# A helical minibinder against a DUF6922 protein

The starting design is a 73-residue helical minibinder that lays its second helix across its target, a DUF6922 domain-containing protein from Bacteroidota. All structures and binding changes here are computed for each variant, not measured.

Target sequence: MNTPKPHITDLSSHIFWDTDINSLDFESDAKLITHRVLEYGVLSDWQLIKKFYGLPKIKEIAVSLRTLDDVTLAFLCTIFHLQKTDFRCYRLRQSTGNSWTY

Starting design: NEEELEELIAEFKKAMKALLEIVKKEKISPEEREKIKEKALFLVQIFSEKNGYYLSEDEIKEIVDKILDSEEN

A model of the two together, with the target as the first chain:
């Protein structure tokens, strides 16, 4: 029984400006794909990863990402009912700033 | 139906309030404003689907535009 999978080329190519999109795999590259869609994706990109990964997996990935800009972070806090301190990127930002001052 | 749709819009406006307050602050770059618009589109889709409404991309854009215009006034 085969379930149709989205093709990687169904995603907007502009969010993978530094990567060969044909080398990406939806399963093994889920973290990269989700990161780029959350930061730079358009509505159709969001619809695709939401359908394929589901919101629980997107939430798990999102809190583990090392970088997110302030707008994206605020959005994710809103939809998942989380605090900024639940996100690795926020904690690293505070720690990295202190480390960099050495 | 119509009453449920109004409740969806009200809940969406509450969720958007934090993002819209960022838009209303002075010195927001055009790039930041555009990112907020994209996230508003995602919110509309999430809330509409949770309530059983499957809107087209154009309908989602229209809703977001109406809400952002009302906040401008």
């Amino acid at each position: 029984m085969n379930t149709p999978k989205p093709h990687i080329t169904d995603l907007s190519s502009h969010i993978f400006w530094d990567t060969d999109i044909n080398s990406l795999d939806f399963e093994s590259d889920a973290k990269l794909i989700t990161h780029r869609v959350l930061e730079y994706g358009v509505l159709s990109d969001w619809q695709l990863i939401k359908k394929f990964y589901g919101l629980p997996k997107i939430k798990e990935i999102a809190v583990s990402l090392r970088t997110l800009d302030d707008v994206t972070l605020a959005f994710l806090c809103t939809i998942f009912h989380l605090q900024k301190t639940d996100f690795r990127c926020y904690r690293l930002r505070q720690s990295t700033g202190n480390s960099w001052t050495y | 139906n119509e009453e449920e749709l109004e409740e969806l819009i009200a809940e969406f406006k509450k969720a958007m309030k934090a993002l819209l307050e960022i838009v209303k602050k002075e010195k927001i770059s055009p790039e930041e404003r555009e990112k907020i618009k994209e996230k508003a589109l995602f919110l509309v889709q999430i809330f509409s689907e949770k309530n059983g409404y499957y809107l087209s991309e154009d309908e989602i854009k229209e809703i977001v535009d109406k809400i952002l215009d009302s906040e401008e006034n």

The binder's Phe42, Leu43 and Ile46 cover a hydrophobic patch that includes target Leu43, Trp46, Phe75 and Ile79. On one side, binder Lys35 forms salt bridges with target Glu39 and Asp69. On the other, binder Glu49 pairs with target Lys50. Substitutions always refer to the binder, and each trial is compared with the working design, the best so far.

## Along the second helix

Trial 1 combines p.Lys39Glu and p.Glu49Gln. Binder Lys39 hydrogen-bonds to the backbone of target Leu38 and lies against target Thr72 and Phe75, while Glu49 holds its salt bridge. The variant is predicted to lose much of its affinity and is dropped. No reliable pose emerges. Glutamate cannot donate lysine's hydrogen bond and glutamine lacks the charge for a salt bridge, so either could be responsible.

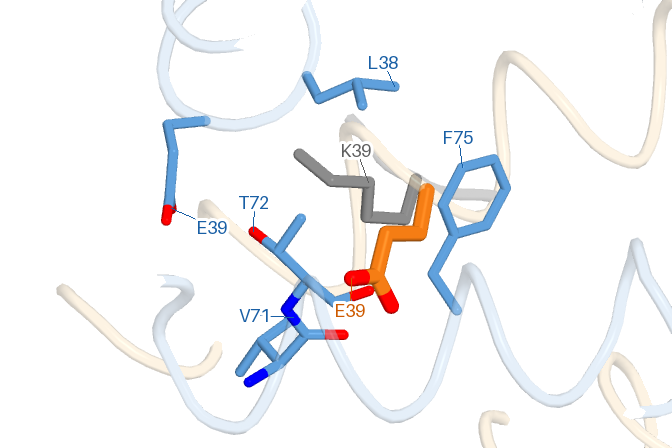
The p.Lys39Glu variant is laid onto the earlier pose near target Leu38, Glu39, Thr72 and Phe75, with the old side chain gray, the new one orange and target residues blue. Only one of the repeated predictions is pictured each time, with dashes for its possible hydrogen bonds; the text goes by what most predictions agree on, which may be fewer bonds.

Trial 2 makes p.Leu41Met, where the leucine only grazes target Leu43. The substitution enhances predicted affinity and enters the working design. Methionine settles against target Leu43, probably helped by its longer, flexible chain, and binder Gln45 gains a hydrogen bond to target Lys50.

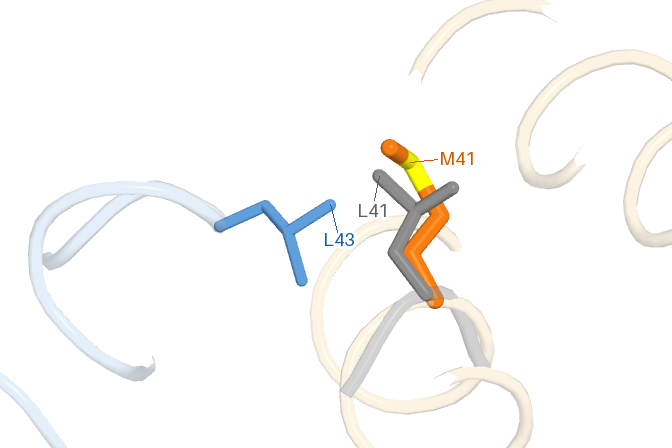
The p.Leu41Met substitution is shown beside target Leu43.

Trial 3 pairs p.Ile46Val with p.Glu49Leu. The isoleucine touches target Trp46, Phe75 and Ile79, and the glutamate pairs with target Lys50. It would seem that these substitutions leave predicted affinity far lower, and neither is kept. The binder has no dependable placement. Valine offers less hydrophobic surface, and leucine presumably leaves the target's lysine without a partner.

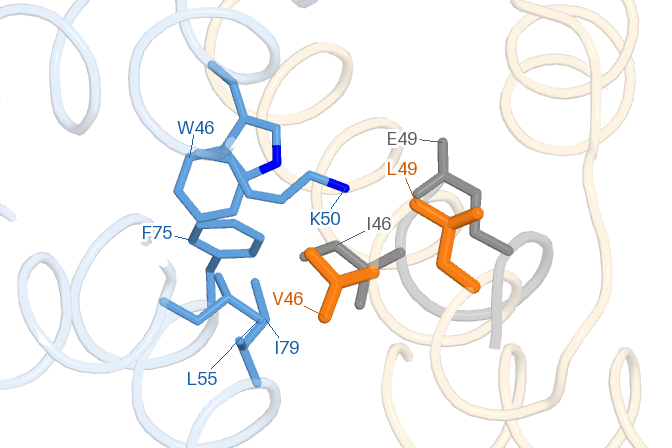
The p.Ile46Val and p.Glu49Leu substitutions appear with target Trp46, Lys50, Phe75 and Ile79.

## The hydrophobic patch and its rim

Trial 4 makes p.Ala18Thr in the first helix, where alanine brushes target Ala74 and Thr78. The computed reading is probably no real difference in affinity, so the working design stands. Threonine only skims target Thr78, suggesting that it is too peripheral to matter much.

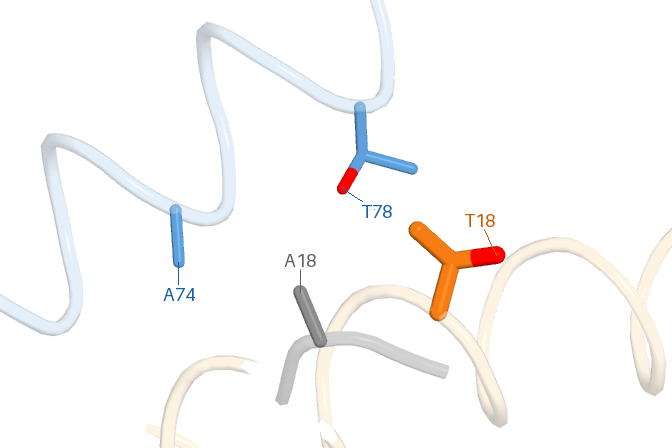
The p.Ala18Thr substitution is shown near target Ala74 and Thr78.

Trial 5 combines p.Glu2Asn, at a position with no lasting target contact, and p.Ile46Thr, at the isoleucine spanning target Trp46, Phe75 and Ile79. Should the pair be adopted, the target is expected to be held more tightly, and both are carried forward. Binder Asn2 stays clear of the target, while Thr46 trades hydrophobic contacts for a hydrogen bond to target Trp46. Binder Glu49 also gains one to target Gln47. Threonine resembles valine in shape but carries a hydroxyl that can pair with the indole NH. This is a plausible source of the gain, though it is not tested alone.

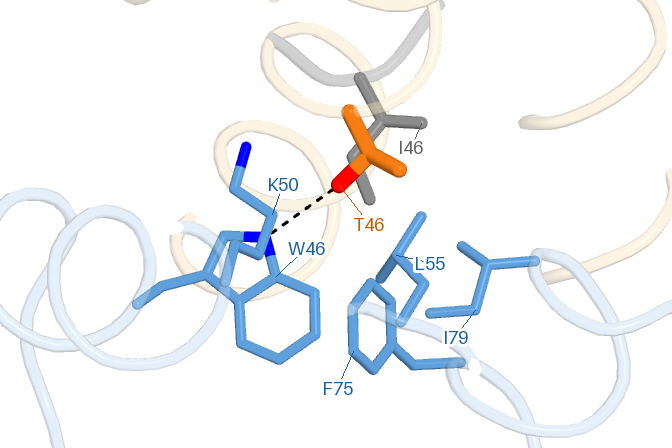
The p.Ile46Thr substitution appears with target Trp46, Phe75 and Ile79.

Trial 6 introduces p.Lys39Val and p.Leu43Trp. The lysine bonds to the backbone of target Leu38 and lines target Val71, Thr72 and Phe75, while the leucine meets target Phe75 and Thr78. The variant is predicted to lose affinity heavily and is set aside. Valine keeps target Val71 and Phe75 but loses the hydrogen bond, and tryptophan retains only Phe75. Binder Lys35 now bonds to the target Leu38 backbone and loses its salt bridge to target Glu39. Shortening one side chain while enlarging its neighbor may unsettle both packing and charge pairing.

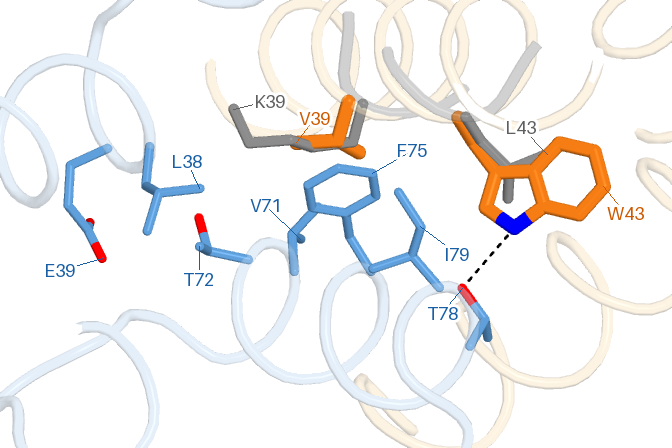
The p.Lys39Val and p.Leu43Trp substitutions are shown with target Leu38, Val71, Phe75 and Thr78.

Trial 7 joins p.Ile22Leu and p.Gln45Phe. The isoleucine contacts target Ala74 and Lys84. The glutamine rests on target Leu43 and hydrogen-bonds to target Gln47 and Lys50. The pair is roughly neutral with respect to predicted affinity and is not retained. Leucine preserves the isoleucine's contacts, and phenylalanine spreads over target Leu43, Trp46, Gln47 and Lys50. The added packing may simply offset the lost hydrogen bonds.

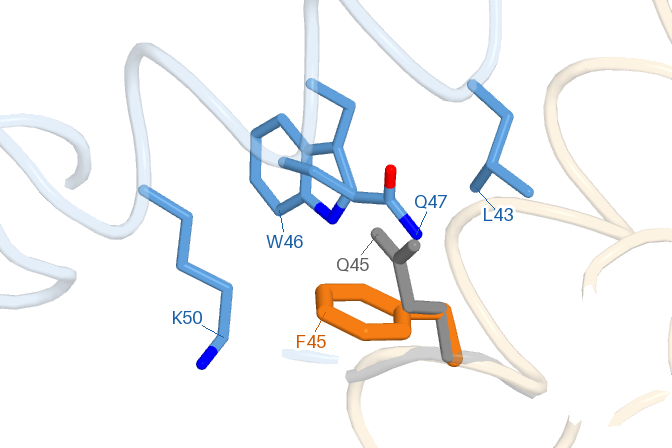
The p.Gln45Phe substitution appears among target Leu43, Trp46, Gln47 and Lys50.

## The first helix and neighboring side chains

Trial 8 brings together p.Glu4Thr, p.Ala18Thr and p.Leu19Phe. Binder Glu4 has no steady partner, Ala18 skims target Thr78, and Leu19 touches target Ala74 and Phe75. It would seem that the set leaves predicted affinity higher, and all three join the working design. Neither threonine adds contact, whereas the phenylalanine extends to target Val71 and Thr78 as well. Broader coverage by the ring is the likeliest explanation, although this trial does not isolate it.

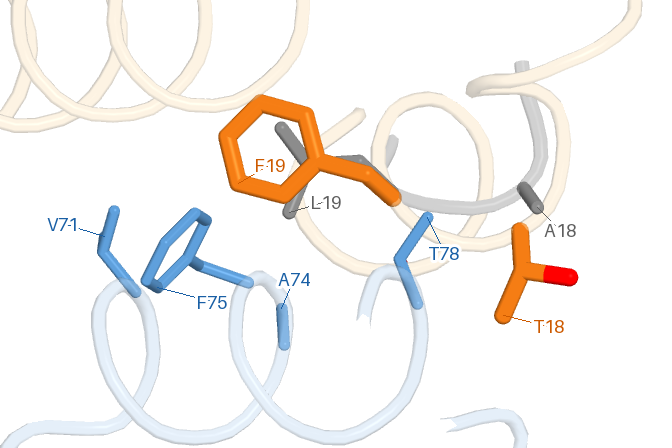
The p.Leu19Phe and p.Ala18Thr substitutions are shown against target Val71, Ala74, Phe75 and Thr78.

Trial 9 tests p.Thr18Arg with p.Gln45Arg. The threonine grazes target Thr78, and the glutamine hydrogen-bonds to target Gln47 and Lys50. The computed reading is probably a large loss in affinity, and both are discarded. No convincing pose is found. Binder Arg45 would put positive charge beside target Lys50, a plausible repulsion, though Arg18 may contribute.

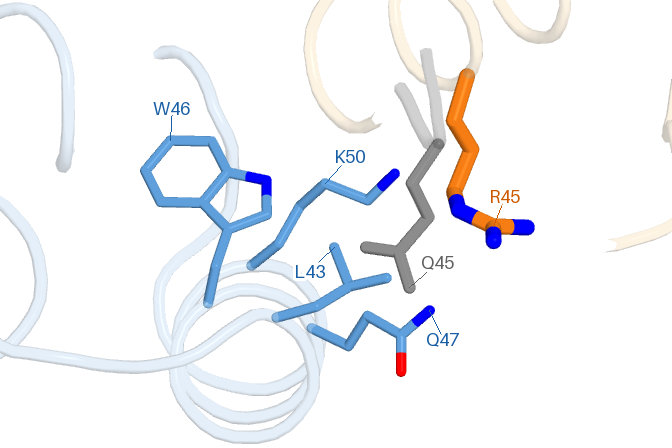
The p.Gln45Arg substitution appears with target Leu43, Trp46, Gln47 and Lys50.

Trial 10 combines p.Phe19Ile, p.Phe42Leu and p.Phe47Tyr. Binder Phe19 covers target Val71, Ala74, Phe75 and Thr78. Binder Phe42 sits among target Val42, Leu43, Trp46 and Phe75, and Phe47 just reaches target Thr78. Should these be adopted, the target is expected to be held far more weakly, so the working design is unchanged. Isoleucine retains only target Ala74, and leucine loses target Val42. Tyrosine gains a hydrogen bond to the target Thr78 backbone and contact with target Ile79, apparently too little to make up for the lost rings.

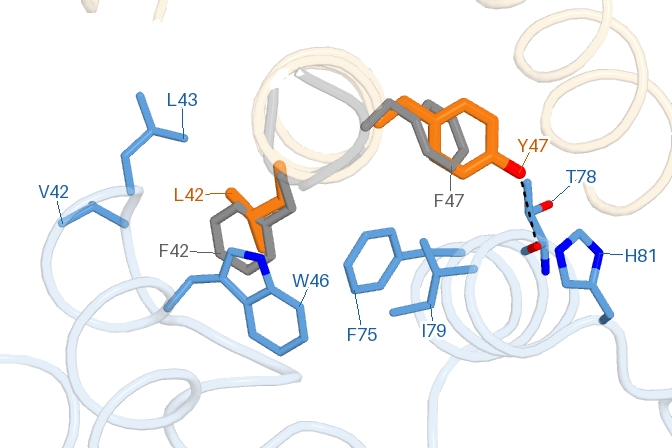
The p.Phe42Leu and p.Phe47Tyr substitutions are shown with target Val42, Trp46, Phe75, Thr78 and Ile79.

## The acidic edge and adjoining surface

Trial 11 pairs p.Lys35Tyr with p.Glu49His. The lysine forms salt bridges with target Glu39 and Asp69 and hydrogen-bonds to target Thr72 and the Glu39 backbone. The glutamate engages target Gln47 and Lys50. The variant is predicted to suffer a large loss of affinity and is rejected. Its placement is uncertain, perhaps because charge pairing is removed at both ends of the interface.

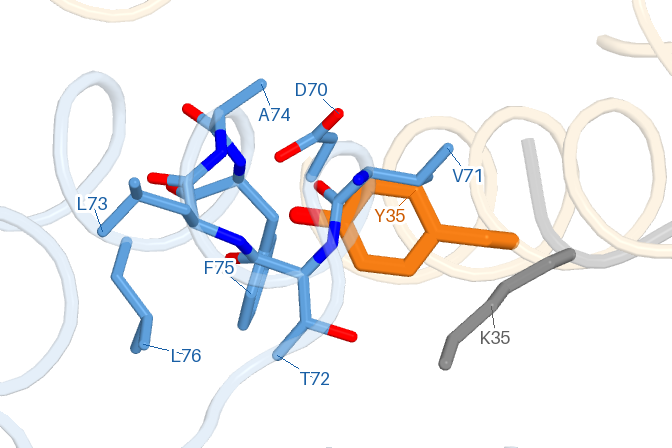
The p.Lys35Tyr variant is laid onto the earlier pose near target Asp70, Val71 and Thr72.

Trial 12 introduces p.Lys35His, p.Lys39Ala and p.Leu43His. The lysines engage target Glu39, Asp69 and the Leu38 backbone, while the leucine lies on target Phe75 and Thr78. The combination sharply reduces predicted affinity and is not kept. No trustworthy pose results. Histidine is shorter than lysine, mostly uncharged and more polar than leucine, and alanine has no side-chain donor, so any of the three could contribute.

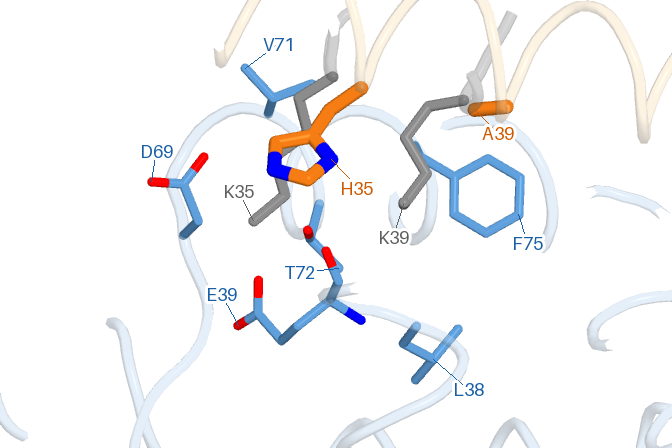
The p.Lys35His and p.Lys39Ala substitutions are laid onto the earlier pose beside target Leu38, Glu39, Asp69 and Phe75.

Trial 13 makes the reversion p.Met41Leu, where methionine rests on target Leu43. It would seem that this leaves predicted affinity about where it was, and methionine stays. Leucine again makes only glancing contact. The contacts do not explain why methionine's earlier advantage fades, but it may depend on the surrounding sequence.

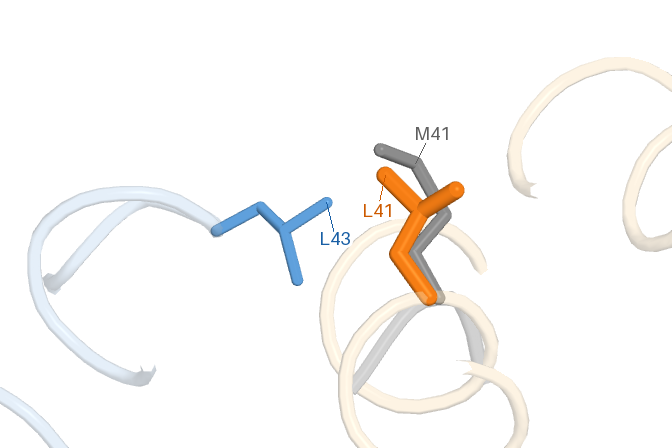
The p.Met41Leu substitution is shown beside target Leu43.

## The flanks of the patch

Trial 14 combines p.Phe19Met, at the ring covering target Val71, Ala74, Phe75 and Thr78, with p.Lys50Glu, at a binder lysine with no steady partner. The computed reading is probably little change in affinity, and neither is adopted. Methionine keeps target Ala74 and Phe75, and the glutamate brushes target Leu55. A flexible hydrophobic chain may serve adequately at position 19, unless the glutamate masks a loss.

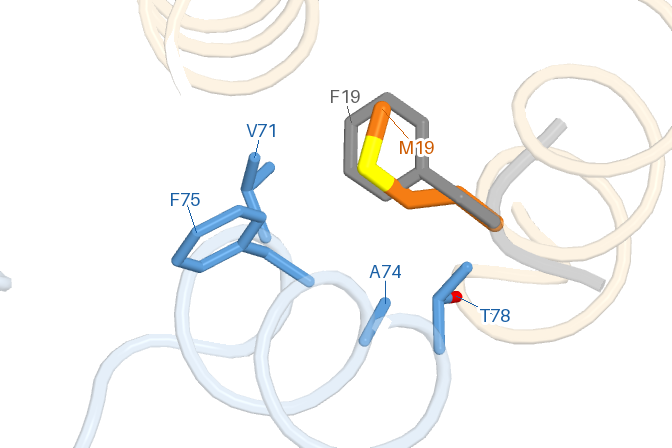
The p.Phe19Met substitution appears with target Val71, Ala74, Phe75 and Thr78.

Trial 15 applies p.Lys35Pro, p.Leu43Phe and p.Glu49Tyr. The lysine pairs with target Glu39 and Asp69, the leucine touches target Phe75 and Thr78, and the glutamate engages target Gln47 and Lys50. Should the set be adopted, the modelled hold on the target is much weaker, so it is left out. Phenylalanine adds target Ile79, but proline merely grazes target Val71 and tyrosine target Gln47. The missing salt bridges probably outweigh the extra packing, and proline may also distort the helix.

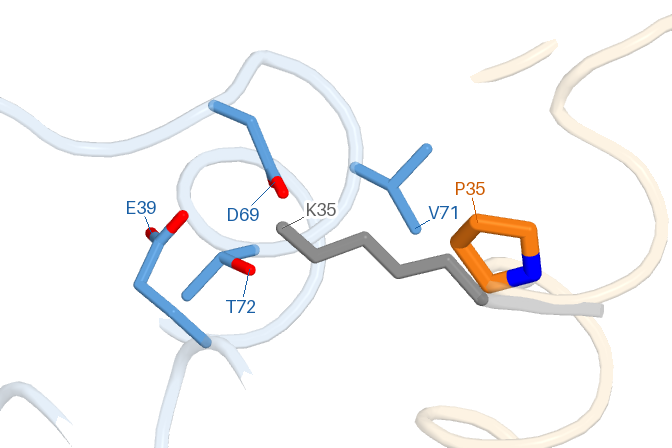
The p.Lys35Pro substitution is shown near target Glu39, Asp69, Val71 and Thr72.

Trial 16 makes p.Phe19Trp alone, replacing the ring that spans target Val71, Ala74, Phe75 and Thr78. The variant is predicted to lose affinity, and phenylalanine remains. Tryptophan touches only target Ala74 and Phe75, and binder Glu26 comes close to the like-charged target Asp70. Methionine made those same contacts without an evident penalty, so the indole's bulk may be shifting the helix unfavorably.

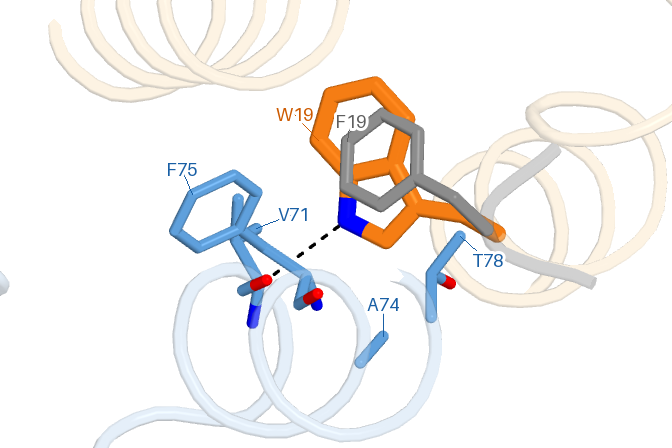
The p.Phe19Trp substitution appears with target Val71, Ala74, Phe75 and Thr78.

Trial 17 pairs p.Ile22Ala with p.Gln45Asp. The isoleucine rests on target Ala74, while the glutamine touches target Leu43 and hydrogen-bonds to target Gln47 and Lys50. The pair enhances predicted affinity and enters the working design. Alanine has only faint contact with target Ala74. Aspartate keeps the contacts with target Leu43 and Gln47 and forms a salt bridge with target Lys50. Charge complementarity would fit both this result and the arginine trial, though neither isolates position 45.

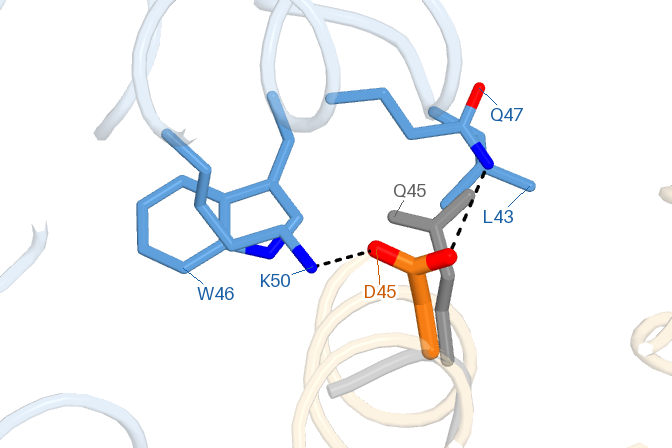
The p.Gln45Asp substitution is shown with target Leu43, Trp46, Gln47 and Lys50.

## The interface as a whole

The design from trial 17 is the best overall, with a confidently modelled interface and much higher predicted affinity than the start. It carries p.Glu2Asn, p.Glu4Thr, p.Ala18Thr, p.Leu19Phe, p.Ile22Ala, p.Leu41Met, p.Gln45Asp and p.Ile46Thr.

Final design: NNETLEELIAEFKKAMKTFLEAVKKEKISPEEREKIKEKAMFLVDTFSEKNGYYLSEDEIKEIVDKILDSEEN

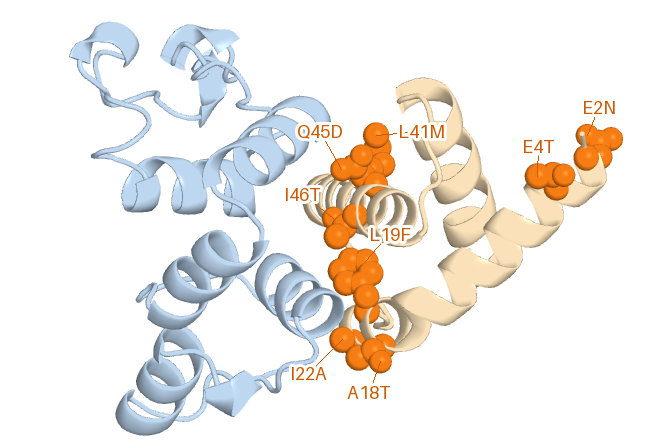
The final complex shows the target in pale blue and the binder in pale orange, with side chains that differ from the start as orange spheres.

The predictions favor a hydrophobic center between oppositely charged edges. Binder Phe42 and Leu43 cover the patch around target Phe75, joined by phenylalanine, or perhaps methionine, at position 19. A small hydroxyl-bearing residue at binder position 46 suits target Trp46, while positions 18 and 41 allow some latitude.

At one edge, the predictions favor binder lysines at 35 and 39, facing target Glu39, Asp69 and the Leu38 backbone. At the other, they favor acidic residues at binder positions 45 and 49, facing target Lys50. They disfavor tryptophan at binder position 19 and, on the evidence of combined substitutions only, positive charge at 45, smaller side chains at 19 and 42 together, and replacement of binder Lys35, Lys39, Leu43 or Glu49.